Interviewer: The target is a DUF1827 family protein from an unclassified Ligilactobacillus: MHLVDVTNSYADQIHRELVTTPLRFIQVYTLGNSLVTHRRGATEDTVAITNRHRPVTPAELAYIREHLFAPTQSPVMARKGATITLTAERCA

The starting binder is an antibody Fv: VH: EVQLVESGGGVVQPGGSLRLSCVASGFTFSNNFINWVRQAPGKGLEWVAFVLVKSNLDYYAESVRGRFTISRDDSKNTVFLQMDSLRPEDTAIYYCAKPGSGVGGRLLLNFLAHWGQGTLVTVSS VL: QSALTQPASVSGSPGQSITISCTGTSSDVSLFDFVSWYRQHPGEAPKAIIFDVSNRPSGISNRFSGSKFGNTASLTISGLQAEDEADYYCAAIDPVVRWLFGGGTKVTVL

The two are predicted to dock like this:
Amino acid sequence: MHLVDVTNSYADQIHRELVTTPLRFIQVYTLGNSLVTHRRGATEDTVAITNRHRPVTPAELAYIREHLFAPTQSPVMARKGATITLTAERCA
Amino acid sequence: EVQLVESGGGVVQPGGSLRLSCVASGFTFSNNFINWVRQAPGKGLEWVAFVLVKSNLDYYAESVRGRFTISRDDSKNTVFLQMDSLRPEDTAIYYCAKPGSGVGGRLLLNFLAHWGQGTLVTVSS
Amino acid sequence: QSALTQPASVSGSPGQSITISCTGTSSDVSLFDFVSWYRQHPGEAPKAIIFDVSNRPSGISNRFSGSKFGNTASLTISGLQAEDEADYYCAAIDPVVRWLFGGGTKVTVL
């Protein structure tokens, strides 16, 4: 299971920009045939996952929690239709 | 120079079908989001659908789900919008639009930077 | 029945400032971290003038500025000019990158 970043050809440059600039972004990934978005707003990180063909799996959710949130974040899960969102207060 | 050129609009009766084309140039087609946005006469903008070209994933507004389908021909840098079961409320100018690219080729999904000039679809009897 | 509410029209005299509001529903505060604004002259495609609440794309005059408070974004046009007469749309992006547009505001220069 592997995230593919479809918004950025230069992962190291994007990481550097996120650390050093004010800090709203939208990144989009595929995880297999699931669409994953990471939105970093002014105060929150929101990760959404959706799949047009099947329910989102527990393995996908575990992967997202491990790879798109810091260990100190405690994301709250919500469901709207086929979409699951994980929202946490952003780390400094 | 980024260019998006729509075509395939016309007049059709309710229940009919049309296929719109969006021909793209001046950017890396495979790493992009292509959106369809429509505007009914005298009305505002309405997002219709997008395709994530790299992964063949497509998403639709609820108003068109099940009636509209995106497809593509990568050899011609073209996205299609197949519109079936057309209704009078689908009458609009249809634009294709895409996000911009920043330094290093990052897609800037925060706004739709590039728009075509649109193609008119009229659904009337 | 747009999810983003804009006034139908706003007017001002040349040289003045005007402000256009864009209000979402109370449930989507994070939605308003990614508001963009589009200007559309008659017969033309929309053109982005503001993104991420307050940022201007290259080539956009600093007479255009944006801000937000809670679920309300604002576009301000200072030094109003005849060419500013157009329709203006706010837009936001939902969690799965689907676009939501405001109903549009016609700006008239008196």

How does it sit?

Designer: All structures and binding effects here are predictions, not measurements. Numbering is sequential along each chain, and residues without a chain label are the target's.

The antibody lies across the target's strands and adjoining loops. Its heavy chain covers V6, T7, V28 and L35 and forms a salt bridge with R52. Its light chain meets the region around R24 and R39 and reaches T50.

Interviewer: What does light-chain F34L do in CDR-L1?

Designer: The phenylalanine rests against R24, F25, I26, R39, R40 and G41. Leucine scores below the starting design, which remains the parent. It loses F25, R40 and G41, so it probably covers this patch too sparsely.

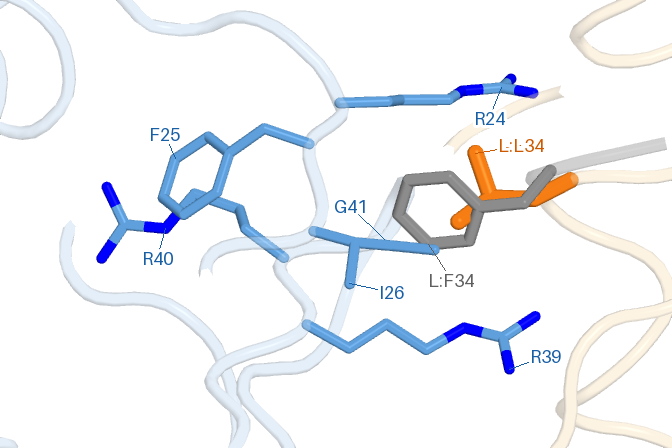
Light-chain F34L beside R24, F25, I26 and R39, with the old side chain gray, the new one orange and target residues blue. Only one of the repeated predictions is pictured each time, with dashes for its possible hydrogen bonds; the discussion ignores those that don't recur across predictions.

Interviewer: And light-chain V96I, in CDR-L3?

Designer: The valine touches T50. Isoleucine is predicted to boost binding, and this candidate becomes the parent. The T50 contact persists, and light-chain P95 now meets T85. The extra carbon may help the loop settle against the strands.

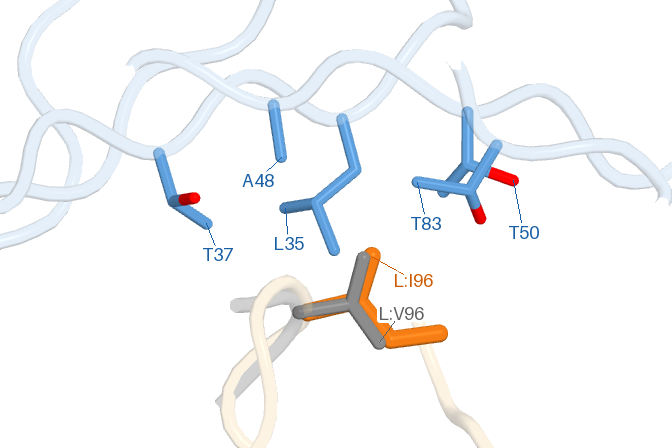
Light-chain V96I near L35, T37 and T50.

Interviewer: What about its neighbor, with light-chain P95D?

Designer: The proline touches T85, and its backbone hydrogen-bonds to T37. Aspartate scores about level, so the parent stays. Both contacts survive, suggesting that neither needs the proline ring.

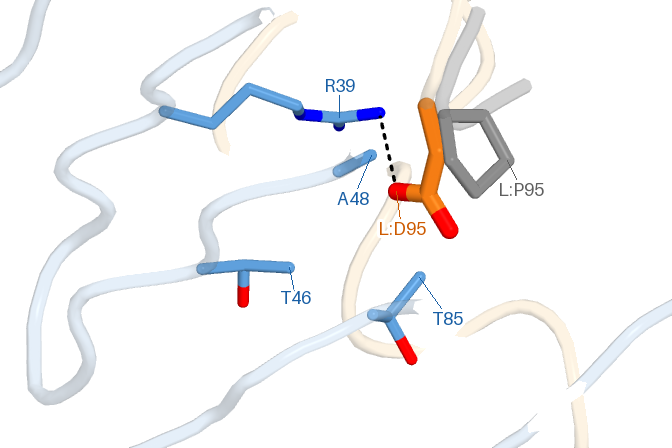
Light-chain P95D near R39, T46 and T85.

Interviewer: And light-chain P95Y?

Designer: This replaces the same proline beside T37 and T85. The calculation favors it, and it is carried forward. Tyrosine keeps those contacts and adds R39 and T46, probably because its broad ring spans surface that proline and aspartate cannot.

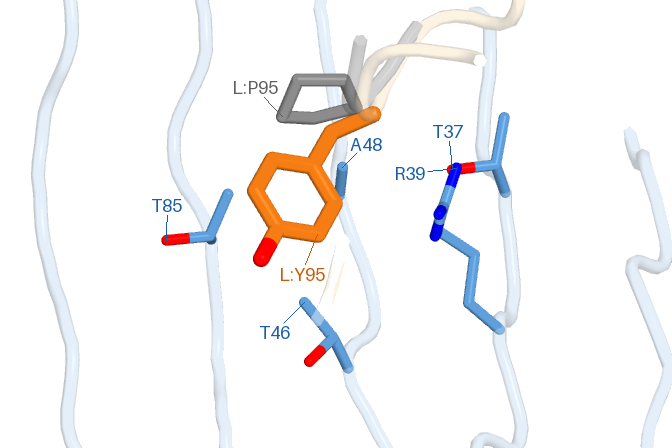
Light-chain P95Y among T37, R39, T46 and T85.

Interviewer: How does light-chain I96A fare?

Designer: The isoleucine sits against T50. Alanine brings a predicted loss and is dropped. It only grazes L35, T50 and T83. Although heavy-chain F33 gains V6 and light-chain Y95 gains A48, a methyl group seems too small for this spot.

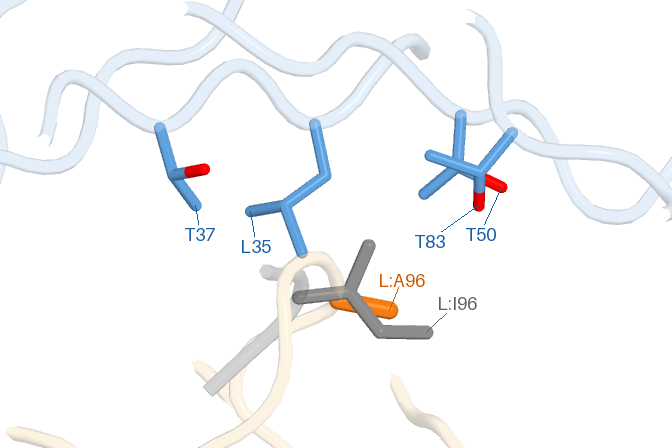
Light-chain I96A near L35, T50 and T83.

Interviewer: What happens with heavy-chain L52F/G102K/G104R/L109S?

Designer: In CDR-H2, heavy-chain L52 contacts V6. In CDR-H3, heavy-chain G102 has no steady partner, heavy-chain G104 brushes N8, and heavy-chain L109 lies against T7, I26 and V28. The candidate scores far below the parent and is discarded. No reliable binding arrangement emerges. Losing the leucine's hydrophobic contacts could contribute, but no substitution can be singled out.

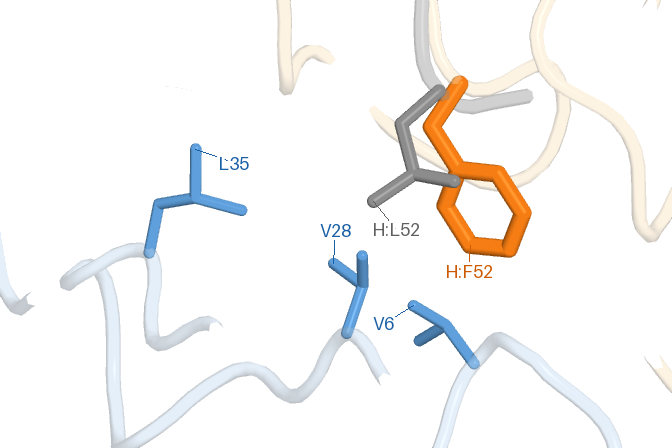
Heavy-chain L52F, overlaid on the parent's pose, near V6, V28 and L35.

Interviewer: And heavy-chain L109W alone?

Designer: That again replaces the leucine against T7, I26 and V28. Tryptophan is predicted to diminish binding sharply, so leucine stays. The antibody adopts a different pose, with the new ring on T57 and P58. The original site probably cannot accommodate its bulk.

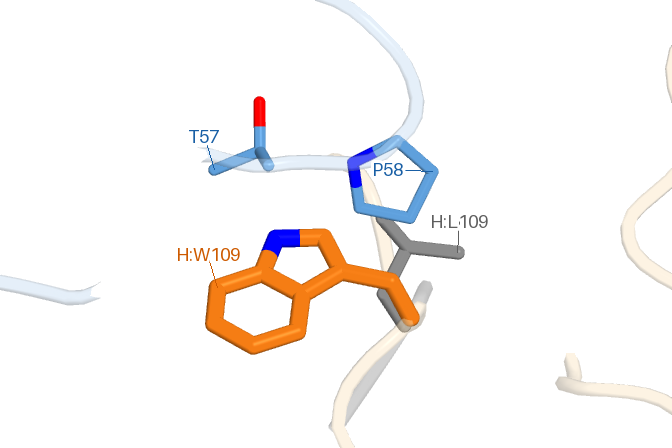
Heavy-chain L109W near T57 and P58, with the parent overlaid on the new pose.

Interviewer: What of heavy-chain Y59N/V103A with light-chain D52N/I96W?

Designer: Heavy-chain Y59, in CDR-H2, covers L35, T50 and R52, while heavy-chain V103, in CDR-H3, makes no lasting contact. The backbone of light-chain D52, in CDR-L2, hydrogen-bonds to R24, and light-chain I96 meets T50. The calculation strongly disfavors this set, and the parent stands. Its placement is uncertain. Changing both side chains at T50 may disrupt that patch, though their effects are not separated.

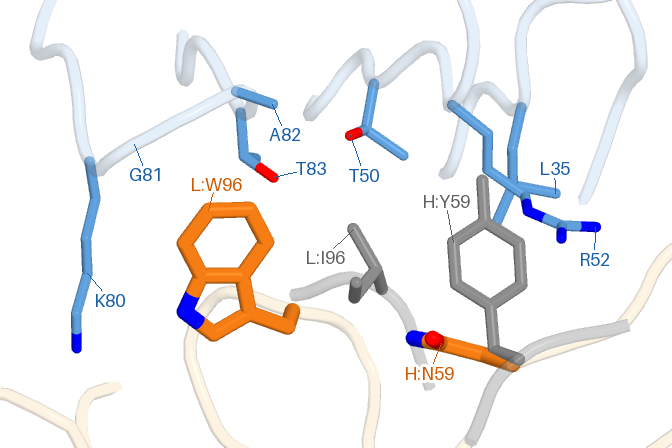
Light-chain I96W and heavy-chain Y59N, overlaid on the parent's pose, near L35, T50 and R52.

Interviewer: How about light-chain D94N, in CDR-L3?

Designer: The aspartate hydrogen-bonds to R39 through its backbone. The predicted loss is large, so aspartate is retained. There is no dependable pose to inspect, and that bond does not explain the result, since asparagine has the same backbone. The negative charge may matter near R39 and K80, or may help shape the loop.

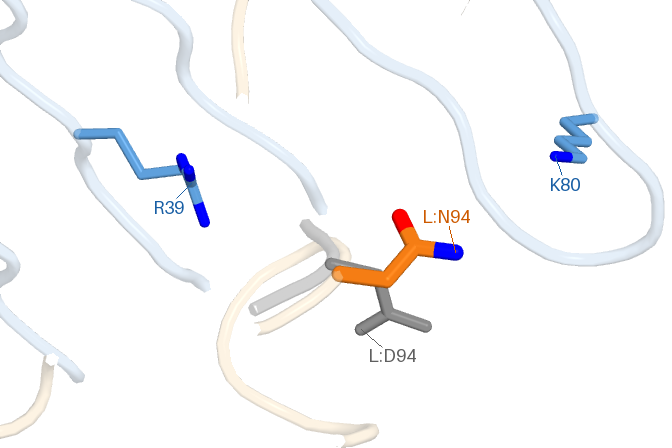
Light-chain D94N, overlaid on the parent's pose, near R39 and K80.

Interviewer: What does light-chain F34M do?

Designer: The ring still spans R24 to I26 and R39 to G41. Predicted binding is about unchanged, and phenylalanine stays. Methionine holds R24, F25, I26 and R39, although light-chain D94 loses its bond to R39. Unlike leucine, this flexible side chain reaches F25, which may be why it is tolerated.

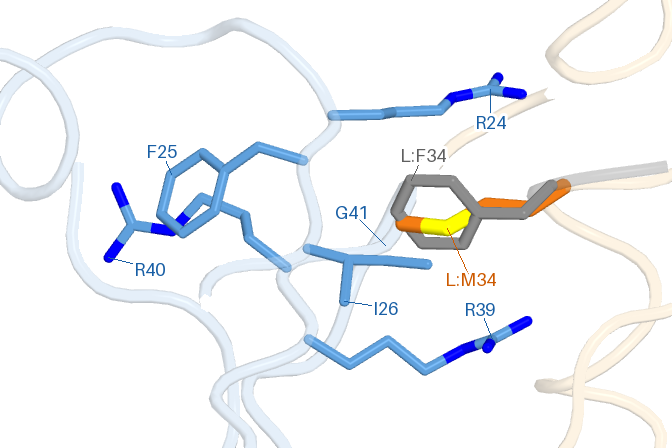
Light-chain F34M beside R24, F25, I26 and R39.

Interviewer: And light-chain F34S?

Designer: Serine replaces the same ring across those two stretches. It scores far below the parent and is not kept. It hydrogen-bonds to R39, and light-chain D28 gains a salt bridge with K80, but the ring's packing vanishes and light-chain D33 lets go of G41 and A42. The new polar contacts apparently cannot replace hydrophobic coverage.

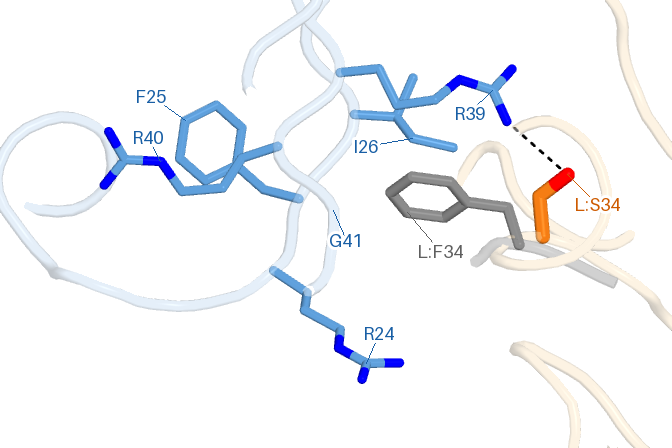
Light-chain F34S beside I26, R39 and G41.

Interviewer: What about heavy-chain D58S/G105F with light-chain F34L/D52T?

Designer: Heavy-chain D58, in CDR-H2, makes the salt bridge with R52, and heavy-chain G105, in CDR-H3, skims N8. Light-chain F34 covers the patch around I26, and light-chain D52 bonds to R24. A large predicted loss leaves the parent in place. The complex cannot be modelled with confidence. The leucine is already disfavored alone, and removing the salt bridge may add to the cost.

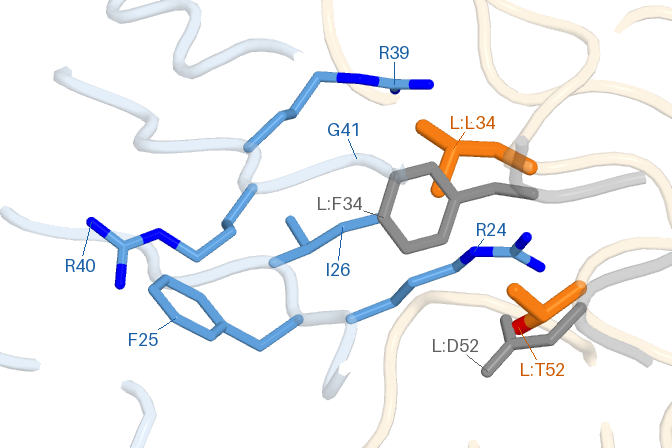
Light-chain F34L/D52T, overlaid on the parent's pose, near R24, I26 and R39.

Interviewer: And heavy-chain F33I/L107M with light-chain F32Y/V97L?

Designer: Heavy-chain F33, in CDR-H1, rests on V28, and heavy-chain L107, in CDR-H3, grazes V6 and T7. Light-chain F32, in CDR-L1, has no stable contact, while light-chain V97, in CDR-L3, just reaches V28 and T37. This candidate scores above the parent and replaces it.

Light-chain L97 now sits firmly against V28 and T37, while heavy-chain I33 only brushes V28, heavy-chain M107 skims V6, and light-chain Y32 remains unengaged. Elsewhere, heavy-chain L109 gains Q27 and light-chain Y95 gains A48, but heavy-chain R106 leaves N8 and light-chain D28 approaches the similarly charged E44. The leucine's longer reach is a plausible contributor, though the gain belongs to all four substitutions together.

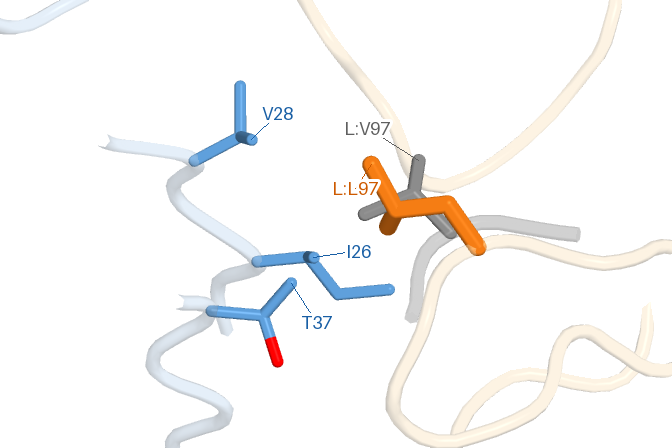
Light-chain V97L near I26, V28 and T37.

Interviewer: How does heavy-chain I33L/K54M with light-chain Y95K/I96T fare?

Designer: Heavy-chain I33 brushes V28, and heavy-chain K54, in CDR-H2, contacts V6. Light-chain Y95 bonds to T37 and covers R39, T46, A48 and T85, beside light-chain I96 on T50. The combination is heavily disfavored by the calculation and set aside. No trustworthy pose results. It removes two previously favored side chains, which may explain part of the loss.

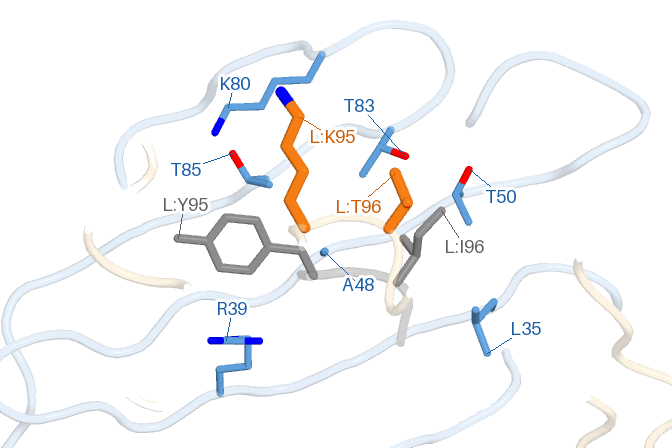
Light-chain Y95K/I96T, overlaid on the parent's pose, near R39, T50 and T85.

Interviewer: And heavy-chain G105S?

Designer: In this parent, the glycine has no consistent contact. Serine scores about the same and is not adopted. It finds no partner either, which probably explains the indifference.

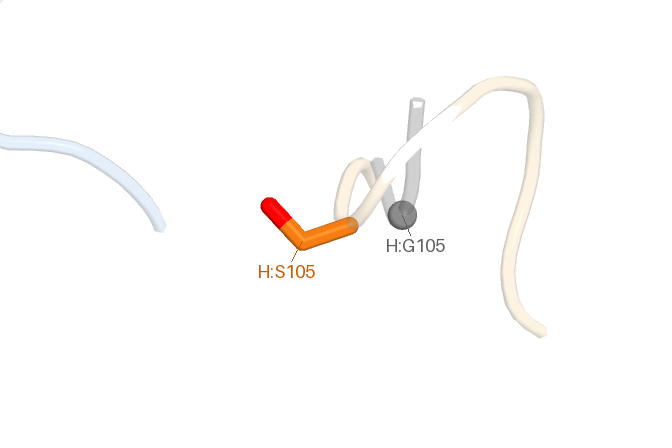
Heavy-chain G105S, with no target residue close enough to draw.

Interviewer: Which design comes out best?

Designer: The one carrying heavy-chain F33I/L107M and light-chain F32Y/P95Y/V96I/V97L. It scores far above the start, with a confidently predicted interface.

Its sequence is: VH: EVQLVESGGGVVQPGGSLRLSCVASGFTFSNNIINWVRQAPGKGLEWVAFVLVKSNLDYYAESVRGRFTISRDDSKNTVFLQMDSLRPEDTAIYYCAKPGSGVGGRMLLNFLAHWGQGTLVTVSS VL: QSALTQPASVSGSPGQSITISCTGTSSDVSLYDFVSWYRQHPGEAPKAIIFDVSNRPSGISNRFSGSKFGNTASLTISGLQAEDEADYYCAAIDYILRWLFGGGTKVTVL

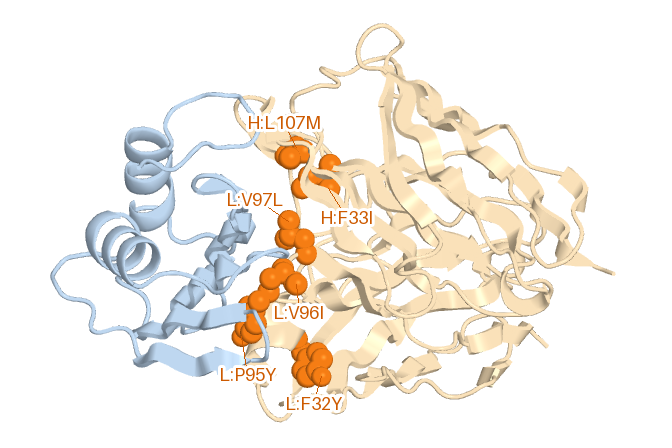
The final complex, with the target pale blue, the binder pale orange and side chains that differ from the start as orange spheres.

Interviewer: So what does this target want from a binder?

Designer: The predictions favor well-fitted hydrophobic coverage of its strands. On the light chain, that means tyrosine at 95, isoleucine at 96, phenylalanine or methionine at 34, and aspartate retained at 94. Leucine at light-chain 97 is supported only as part of a group.

On the heavy chain, they favor leucine at 109, against I26 and V28. The best design also keeps heavy-chain L52 and K54 on V6, and heavy-chain D58 and Y59 on R52, though none is tested alone.

The calculation argues against leucine or serine at light-chain 34, asparagine at light-chain 94, alanine at light-chain 96, and tryptophan at heavy-chain 109. Added bulk appears useful only where there is room for it and target surface within reach.